Biochemist: The target is a zinc/iron-chelating domain-containing protein from Thermoprotei.

Target sequence: MLSILENNEFCKKCGRCCINTEMILTVEDIQRLASLGYRVEDYAEYRDGYLRLRNIDGHCIFYDPASGLCRVYKYRPIGCRLYPIVFYVDFEGVTVDEYCPQSHLITKEDLRKALKLRDRILRGLIKA

Starting binder: QSVKEILEKAIENFKKKGYNEIVSSLEKVLEKISDDASKKELLSELRKMDMIVKAELIVMAKNGKIAEIFKDGYGELFAKLILESNQ

Structural biologist: All the structures and binding outcomes here are computed, not measured.

Biochemist: What does p.Ile52Val do in the binder's fourth helix?

Structural biologist: Ile52 rests against target Val40, Glu41, Ala44 and Glu45. The mutation is predicted to be neutral, so the starting design remains the incumbent, our running best. Valine keeps only Val40 and Glu41, suggesting that the longer reach adds little.

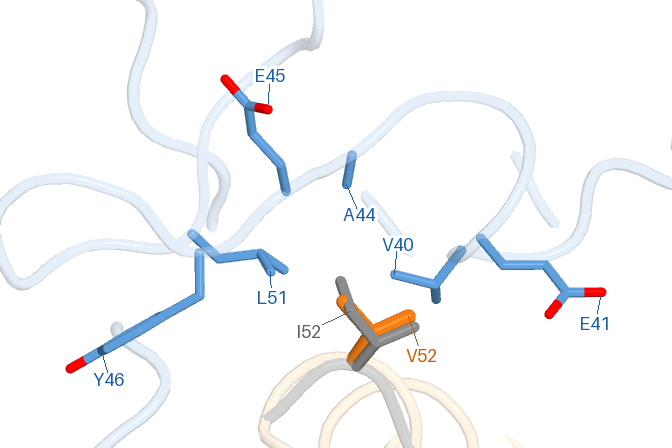
Binder p.Ile52Val beside target Val40, Glu41, Ala44 and Glu45, with the old side chain gray, the new one orange and target residues blue. Dashes in these pictures mark polar contacts in a single prediction; the text goes by what most predictions agree on, which may be fewer bonds.

Biochemist: How about p.Ala55Val, p.Ile58Arg, p.Lys62Arg and p.Asn63Trp together?

Structural biologist: In that same helix, Ala55 touches target Val40, Ile58 meets Val27 and Ile126, Lys62 lies against Val27 and Gln31, and Asn63 hydrogen-bonds to Gln31. The variant scores far below the incumbent, with no reliable placement. Crowding or a charge among hydrophobic residues could be responsible, but no mutation can be singled out.

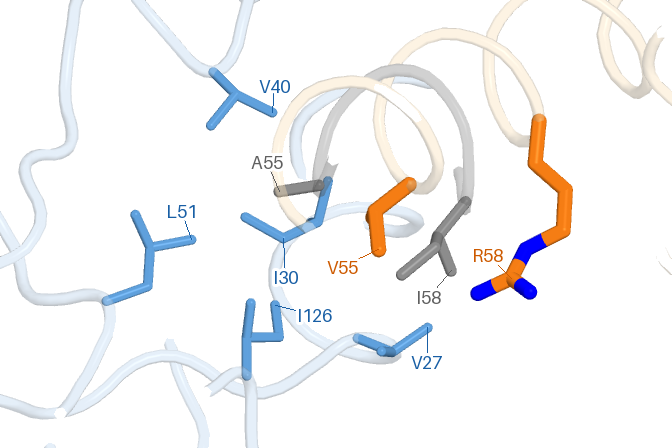
Binder p.Ala55Val and p.Ile58Arg near target Val27, Val40 and Ile126.

Biochemist: And p.Lys54Ala, p.Ile58Leu, p.Lys62Glu and p.Gln87Met?

Structural biologist: Lys54 hydrogen-bonds to the backbone of target Lys127, which the binder's terminal Gln87 only grazes. Ile58 and Lys62 flank target Val27. Predicted affinity falls steeply, and the docking becomes uncertain. Alanine cannot make lysine's side-chain bond, though the other mutations may matter as much.

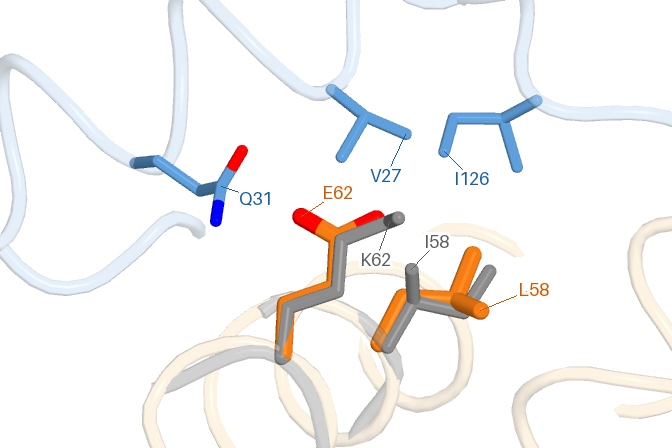
Binder p.Lys62Glu and p.Ile58Leu, overlaid on the earlier pose, near target Val27, Gln31 and Ile126.

Biochemist: What happens with p.Ile66Phe?

Structural biologist: Ile66, in the fifth helix, has no lasting contact with the target. The variant scores level with the incumbent and is not kept. Phenylalanine makes no steady contact either, which probably explains the indifference.

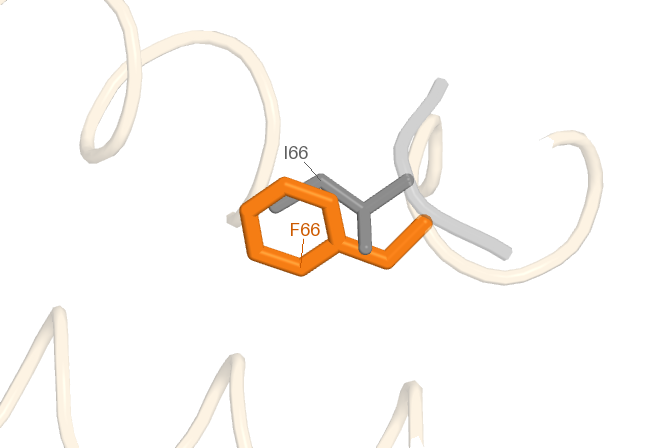
Binder p.Ile66Phe, with no target residue near enough to draw.

Biochemist: What about p.Glu56Gln?

Structural biologist: Glu56, in the fourth helix, leans on target Val40 and hydrogen-bonds to its backbone. The variant is less likely to bind, by the model. Glutamine still touches Val40, but the bond disappears, as does binder Ile52's contact with that valine. A neutral amide is generally a weaker acceptor than a carboxylate, which may be why.

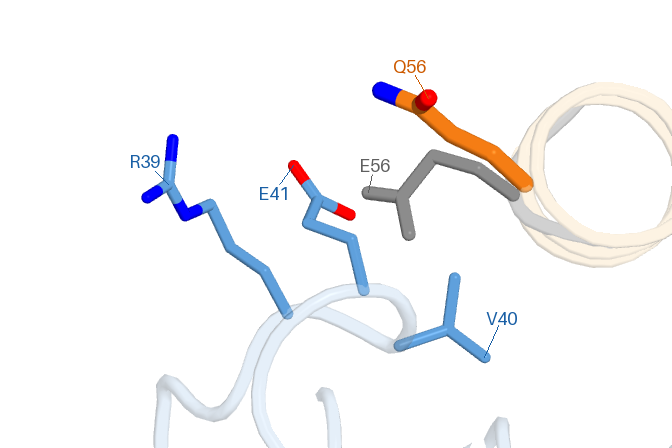
Binder p.Glu56Gln beside target Arg39, Val40 and Glu41.

Biochemist: Suppose we combine p.Arg47Met, p.Met51Ile, p.Ile52Asp and p.Lys54Leu.

Structural biologist: Arg47, in the third helix, touches target Ala128. Met51, in the fourth, spans target Tyr46, Ile126, Lys127 and Ala128, while Ile52 covers the Val40 patch and Lys54 holds Lys127's backbone. The combination is predicted to be strongly deleterious, and no dependable complex emerges. Aspartate near target Glu41 and Glu45 is one suspect, and losing the lysine is another.

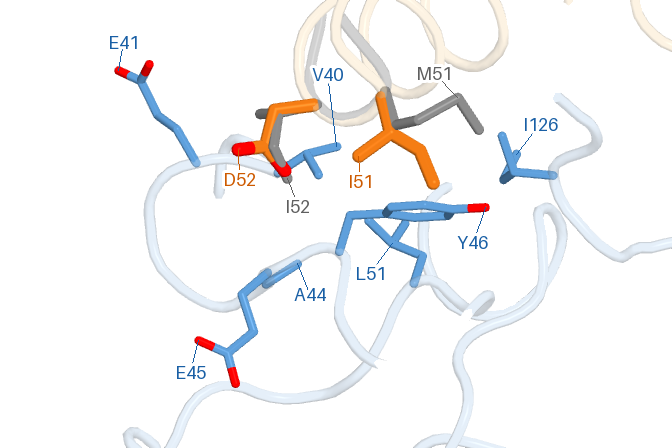
Binder p.Ile52Asp and p.Met51Ile, overlaid on the earlier pose, near target Glu41, Glu45, Tyr46 and Ile126.

Biochemist: How do p.Arg47Ser, p.Ile52Val, p.Val59Ile and p.Asn63Asp fare?

Structural biologist: Arg47 meets target Ala128, Ile52 the Val40 patch, Val59 both Ile30 and Gln31, and Asn63 bonds to Gln31. Predicted affinity holds about steady, so the incumbent stays. Ser47 hydrogen-bonds to Ala128's backbone, Val52 keeps Val40 and Glu41, Ile59 retains valine's partners, and Asp63 merely brushes Gln31. Binder Met51 also loses target Ile126, and Lys62 loses Gln31. Either these changes matter little or they cancel.

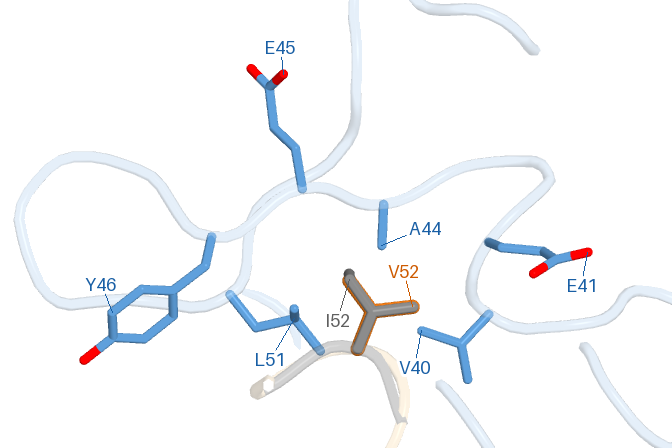
Binder p.Ile52Val near target Val40, Glu41, Ala44 and Glu45.

Biochemist: What of p.Lys54Gln, p.Ala55Trp, p.Asn63His and p.Gln87Thr?

Structural biologist: Lys54 and Asn63 bond to target Lys127 and Gln31 respectively, Ala55 sits against Val40, and Gln87 skims Lys127. By the model, this variant is much less likely to bind, and its position is unresolved. Tryptophan may not fit in alanine's space, but its effect is not isolated.

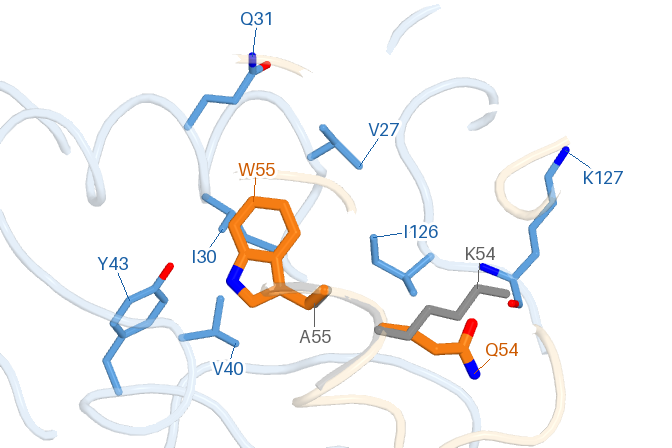
Binder p.Ala55Trp and p.Lys54Gln, overlaid on the earlier pose, near target Ile30, Val40, Ile126 and Lys127.

Biochemist: What does a charge reversal, p.Glu56Lys, do?

Structural biologist: It replaces the glutamate bonded to target Val40's backbone, and the variant scores below the incumbent. Lysine touches Val40 and forms a salt bridge with target Glu41, but lacks the backbone bond and approaches the positive Arg39. Binder Ile52 and Ala55 also lose Val40. The salt bridge apparently cannot repay those costs.

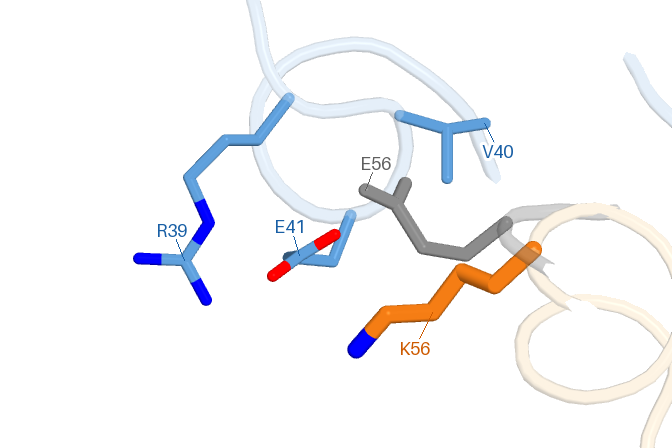
Binder p.Glu56Lys among target Arg39, Val40 and Glu41.

Biochemist: And p.Val59His?

Structural biologist: Val59 nestles against Ile30 and Gln31 on a target helix. Predicted affinity falls sharply, leaving no trustworthy arrangement. Since isoleucine is tolerated here in a combination, the site seems to prefer a branched aliphatic group to a polar ring.

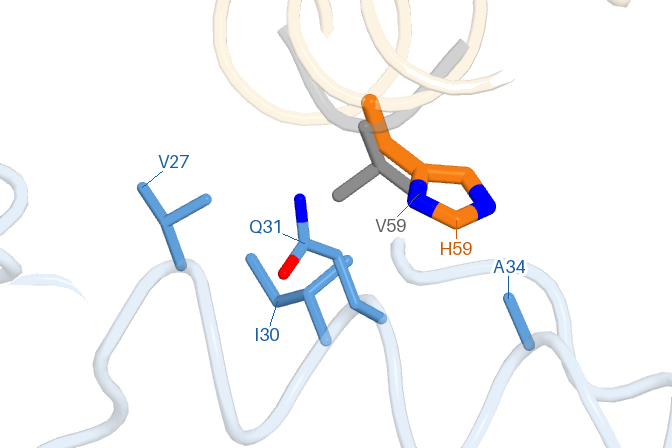
Binder p.Val59His near target Val27, Ile30, Gln31 and Ala34.

Biochemist: What comes of p.Met51Trp, p.Ile58Trp, p.Val59Thr and p.Gln87Trp?

Structural biologist: Met51 lies between target Tyr46 and the target's tail, Ile58 bridges Val27 and Ile126, Val59 meets Ile30 and Gln31, and Gln87 hardly reaches Lys127. This set scores far below the incumbent, without a settled binding mode. The rings may crowd the interface, or threonine may be too polar beside Ile30; we cannot tell which.

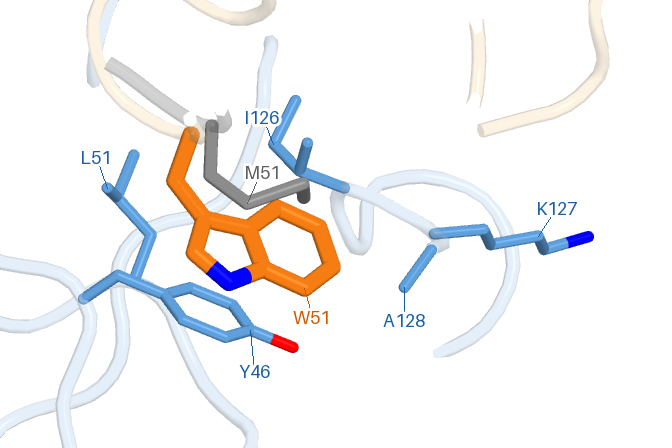
Binder p.Met51Trp, overlaid on the earlier pose, near target Tyr46, Ile126, Lys127 and Ala128.

Biochemist: How does p.Glu56Asp compare?

Structural biologist: Glu56 reaches the backbone of target Val40, and shortening it is predicted to be deleterious. Aspartate still touches Val40, but misses the hydrogen bond and sits near the negative Glu41. Length therefore seems to matter along with charge.

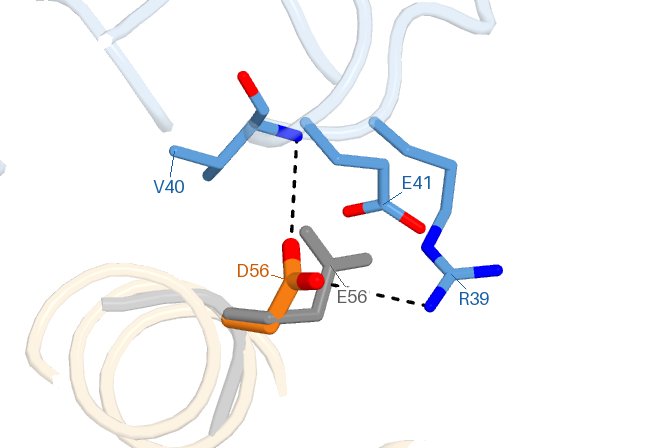
Binder p.Glu56Asp beside target Arg39, Val40 and Glu41.

Biochemist: What about p.Glu21Lys?

Structural biologist: Glu21, in the second helix, has no persistent target partner. Predicted affinity rises, and this variant becomes the incumbent. Lys21 forms a salt bridge with target Glu41. Lys56 reaches that residue too, but position 21 probably profits because it does so without sacrificing Glu56's backbone bond.

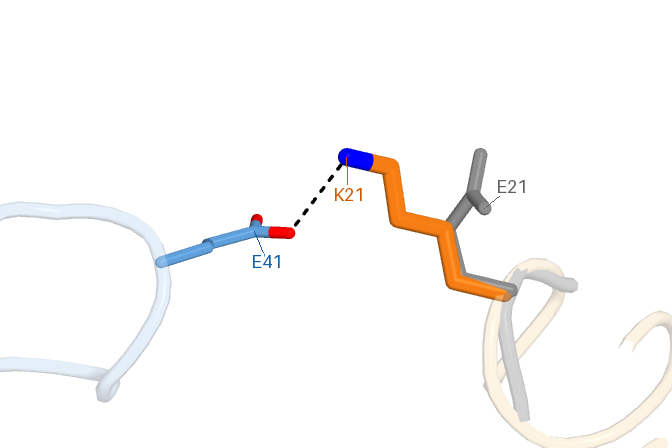
Binder p.Glu21Lys with target Glu41.

Biochemist: On that background, what does p.Ala55Leu do?

Structural biologist: Ala55 now touches both Val40 and Ile126 of the target. The variant is far less likely to bind, by the model, which cannot place it with confidence. Leucine suits hydrophobic neighbors chemically, so lack of room is the likelier problem.

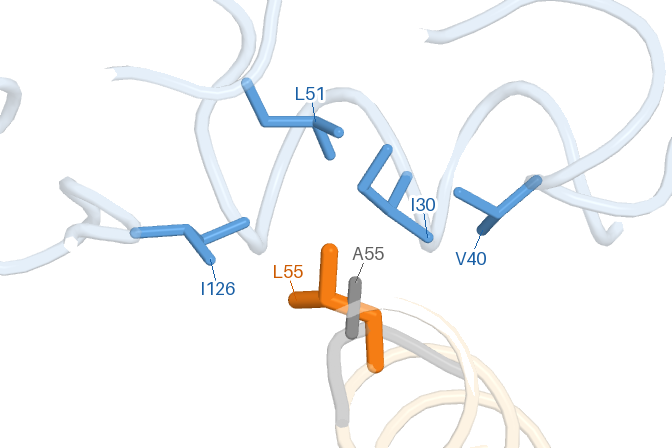
Binder p.Ala55Leu among target Ile30, Val40, Leu51 and Ile126.

Biochemist: And p.Ala55Phe?

Structural biologist: It replaces the same methyl between target Val40 and Ile126, and is predicted to be severely deleterious. Again there is no convincing complex. Together with leucine, this suggests that a small residue lets the fourth helix sit close to the target.

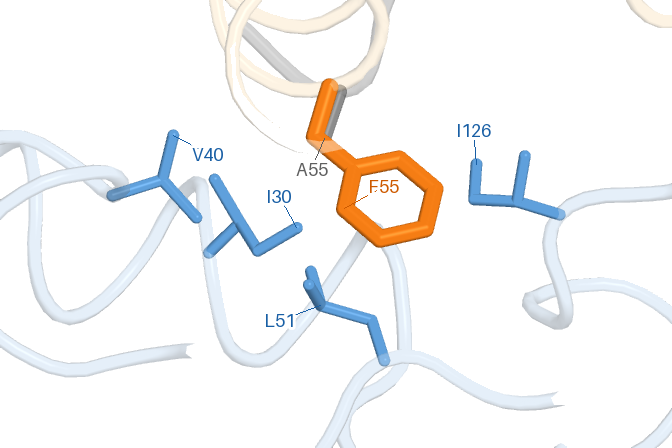
Binder p.Ala55Phe among target Ile30, Val40, Leu51 and Ile126.

Biochemist: What happens with p.Glu56Tyr?

Structural biologist: In this incumbent, Glu56 lies against target Arg39 and Val40 and keeps its backbone bond. Tyrosine scores far below it, with no clear docking position. A bulky neutral ring presumably cannot reproduce that bond and may also crowd the site.

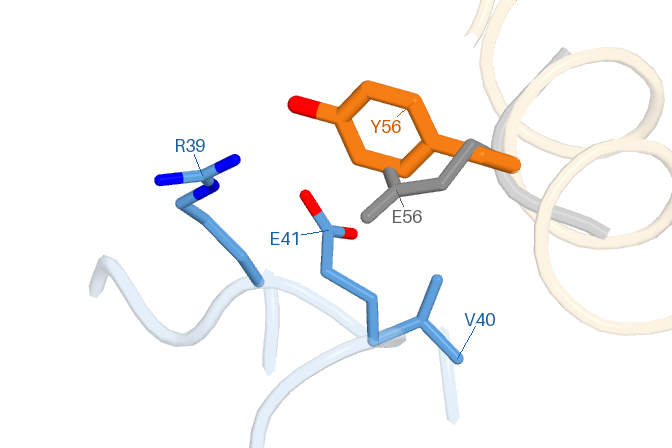
Binder p.Glu56Tyr near target Arg39, Val40 and Glu41.

Biochemist: How about p.Met51Pro?

Structural biologist: Met51, near the start of the fourth helix, touches target Tyr46, Ile126, Lys127 and Ala128. The mutation is predicted to be beneficial and joins Lys21 in the incumbent. Proline keeps only Tyr46, but binder Asn86, already bonded to the backbone of target Leu125 and Lys127, now presses against Lys127 and adds a bond from its own backbone. Perhaps the compact ring lets the target's tail settle closer to Asn86. Proline is also often tolerated in a helix's first turn.

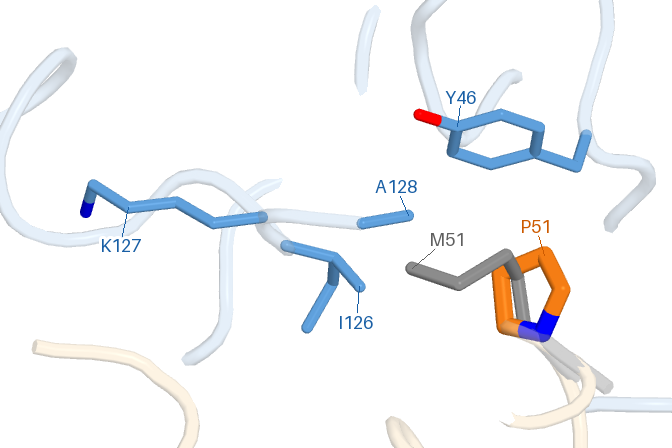
Binder p.Met51Pro near target Tyr46, Ile126, Lys127 and Ala128.

Biochemist: And p.Val3Pro, p.Ile52Val, p.Lys62Leu and p.Gly73Glu together?

Structural biologist: Val3 and Gly73, in the first and sixth helices, have no stable target contacts. Ile52 covers the Val40 patch, and Lys62 meets target Val27 and Gln31. The variant is more likely to bind, by the model, and all its mutations are kept. Val52 touches target Val40, Glu41 and Glu45, Leu62 touches only Gln31, and Pro3 and Glu73 still have no steady partners. These contacts do not explain the gain, and p.Ile52Val alone is neutral on the starting background.

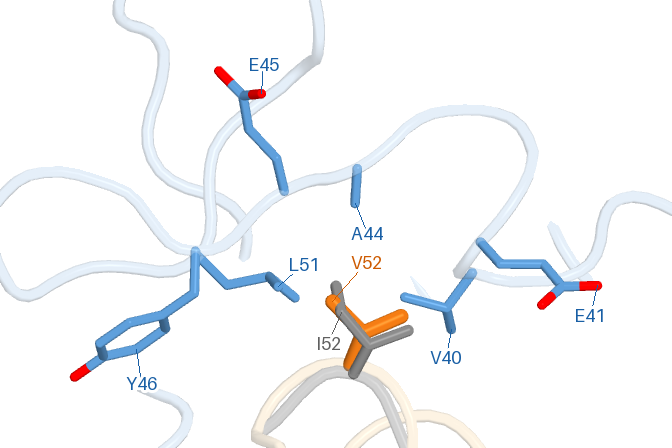
Binder p.Ile52Val beside target Val40, Glu41, Ala44 and Glu45.

Biochemist: Which design is best overall?

Structural biologist: That one, carrying p.Val3Pro, p.Glu21Lys, p.Met51Pro, p.Ile52Val, p.Lys62Leu and p.Gly73Glu. It scores far above the start, with a confidently predicted interface.

Final binder: QSPKEILEKAIENFKKKGYNKIVSSLEKVLEKISDDASKKELLSELRKMDPVVKAELIVMALNGKIAEIFKDEYGELFAKLILESNQ

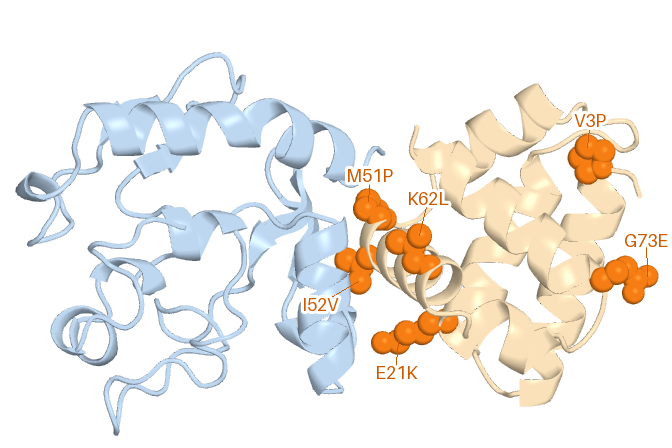
The final complex, with the target pale blue, the binder pale orange and side chains that differ from the start as orange spheres.

Biochemist: So what does this target want from a binder?

Structural biologist: The predictions favor a closely seated fourth helix. That means little alanine at 55 against target Val40 and Ile126, glutamate at 56 to reach Val40's backbone, and valine or isoleucine at 52 by Val40 and at 59 by Ile30. Around this center, they favor lysine at 21 for target Glu41 and proline at 51 against Tyr46.

Binder Lys54 and Asn86 hold the backbone of the target's tail, and Ile58 covers Val27. They look worth keeping, though none is tested alone. Positions 47, 62 and 63 appear more forgiving. The predictions argue against bulk at 55, histidine at 59, and trading Glu56 for a shorter, neutral or positive side chain.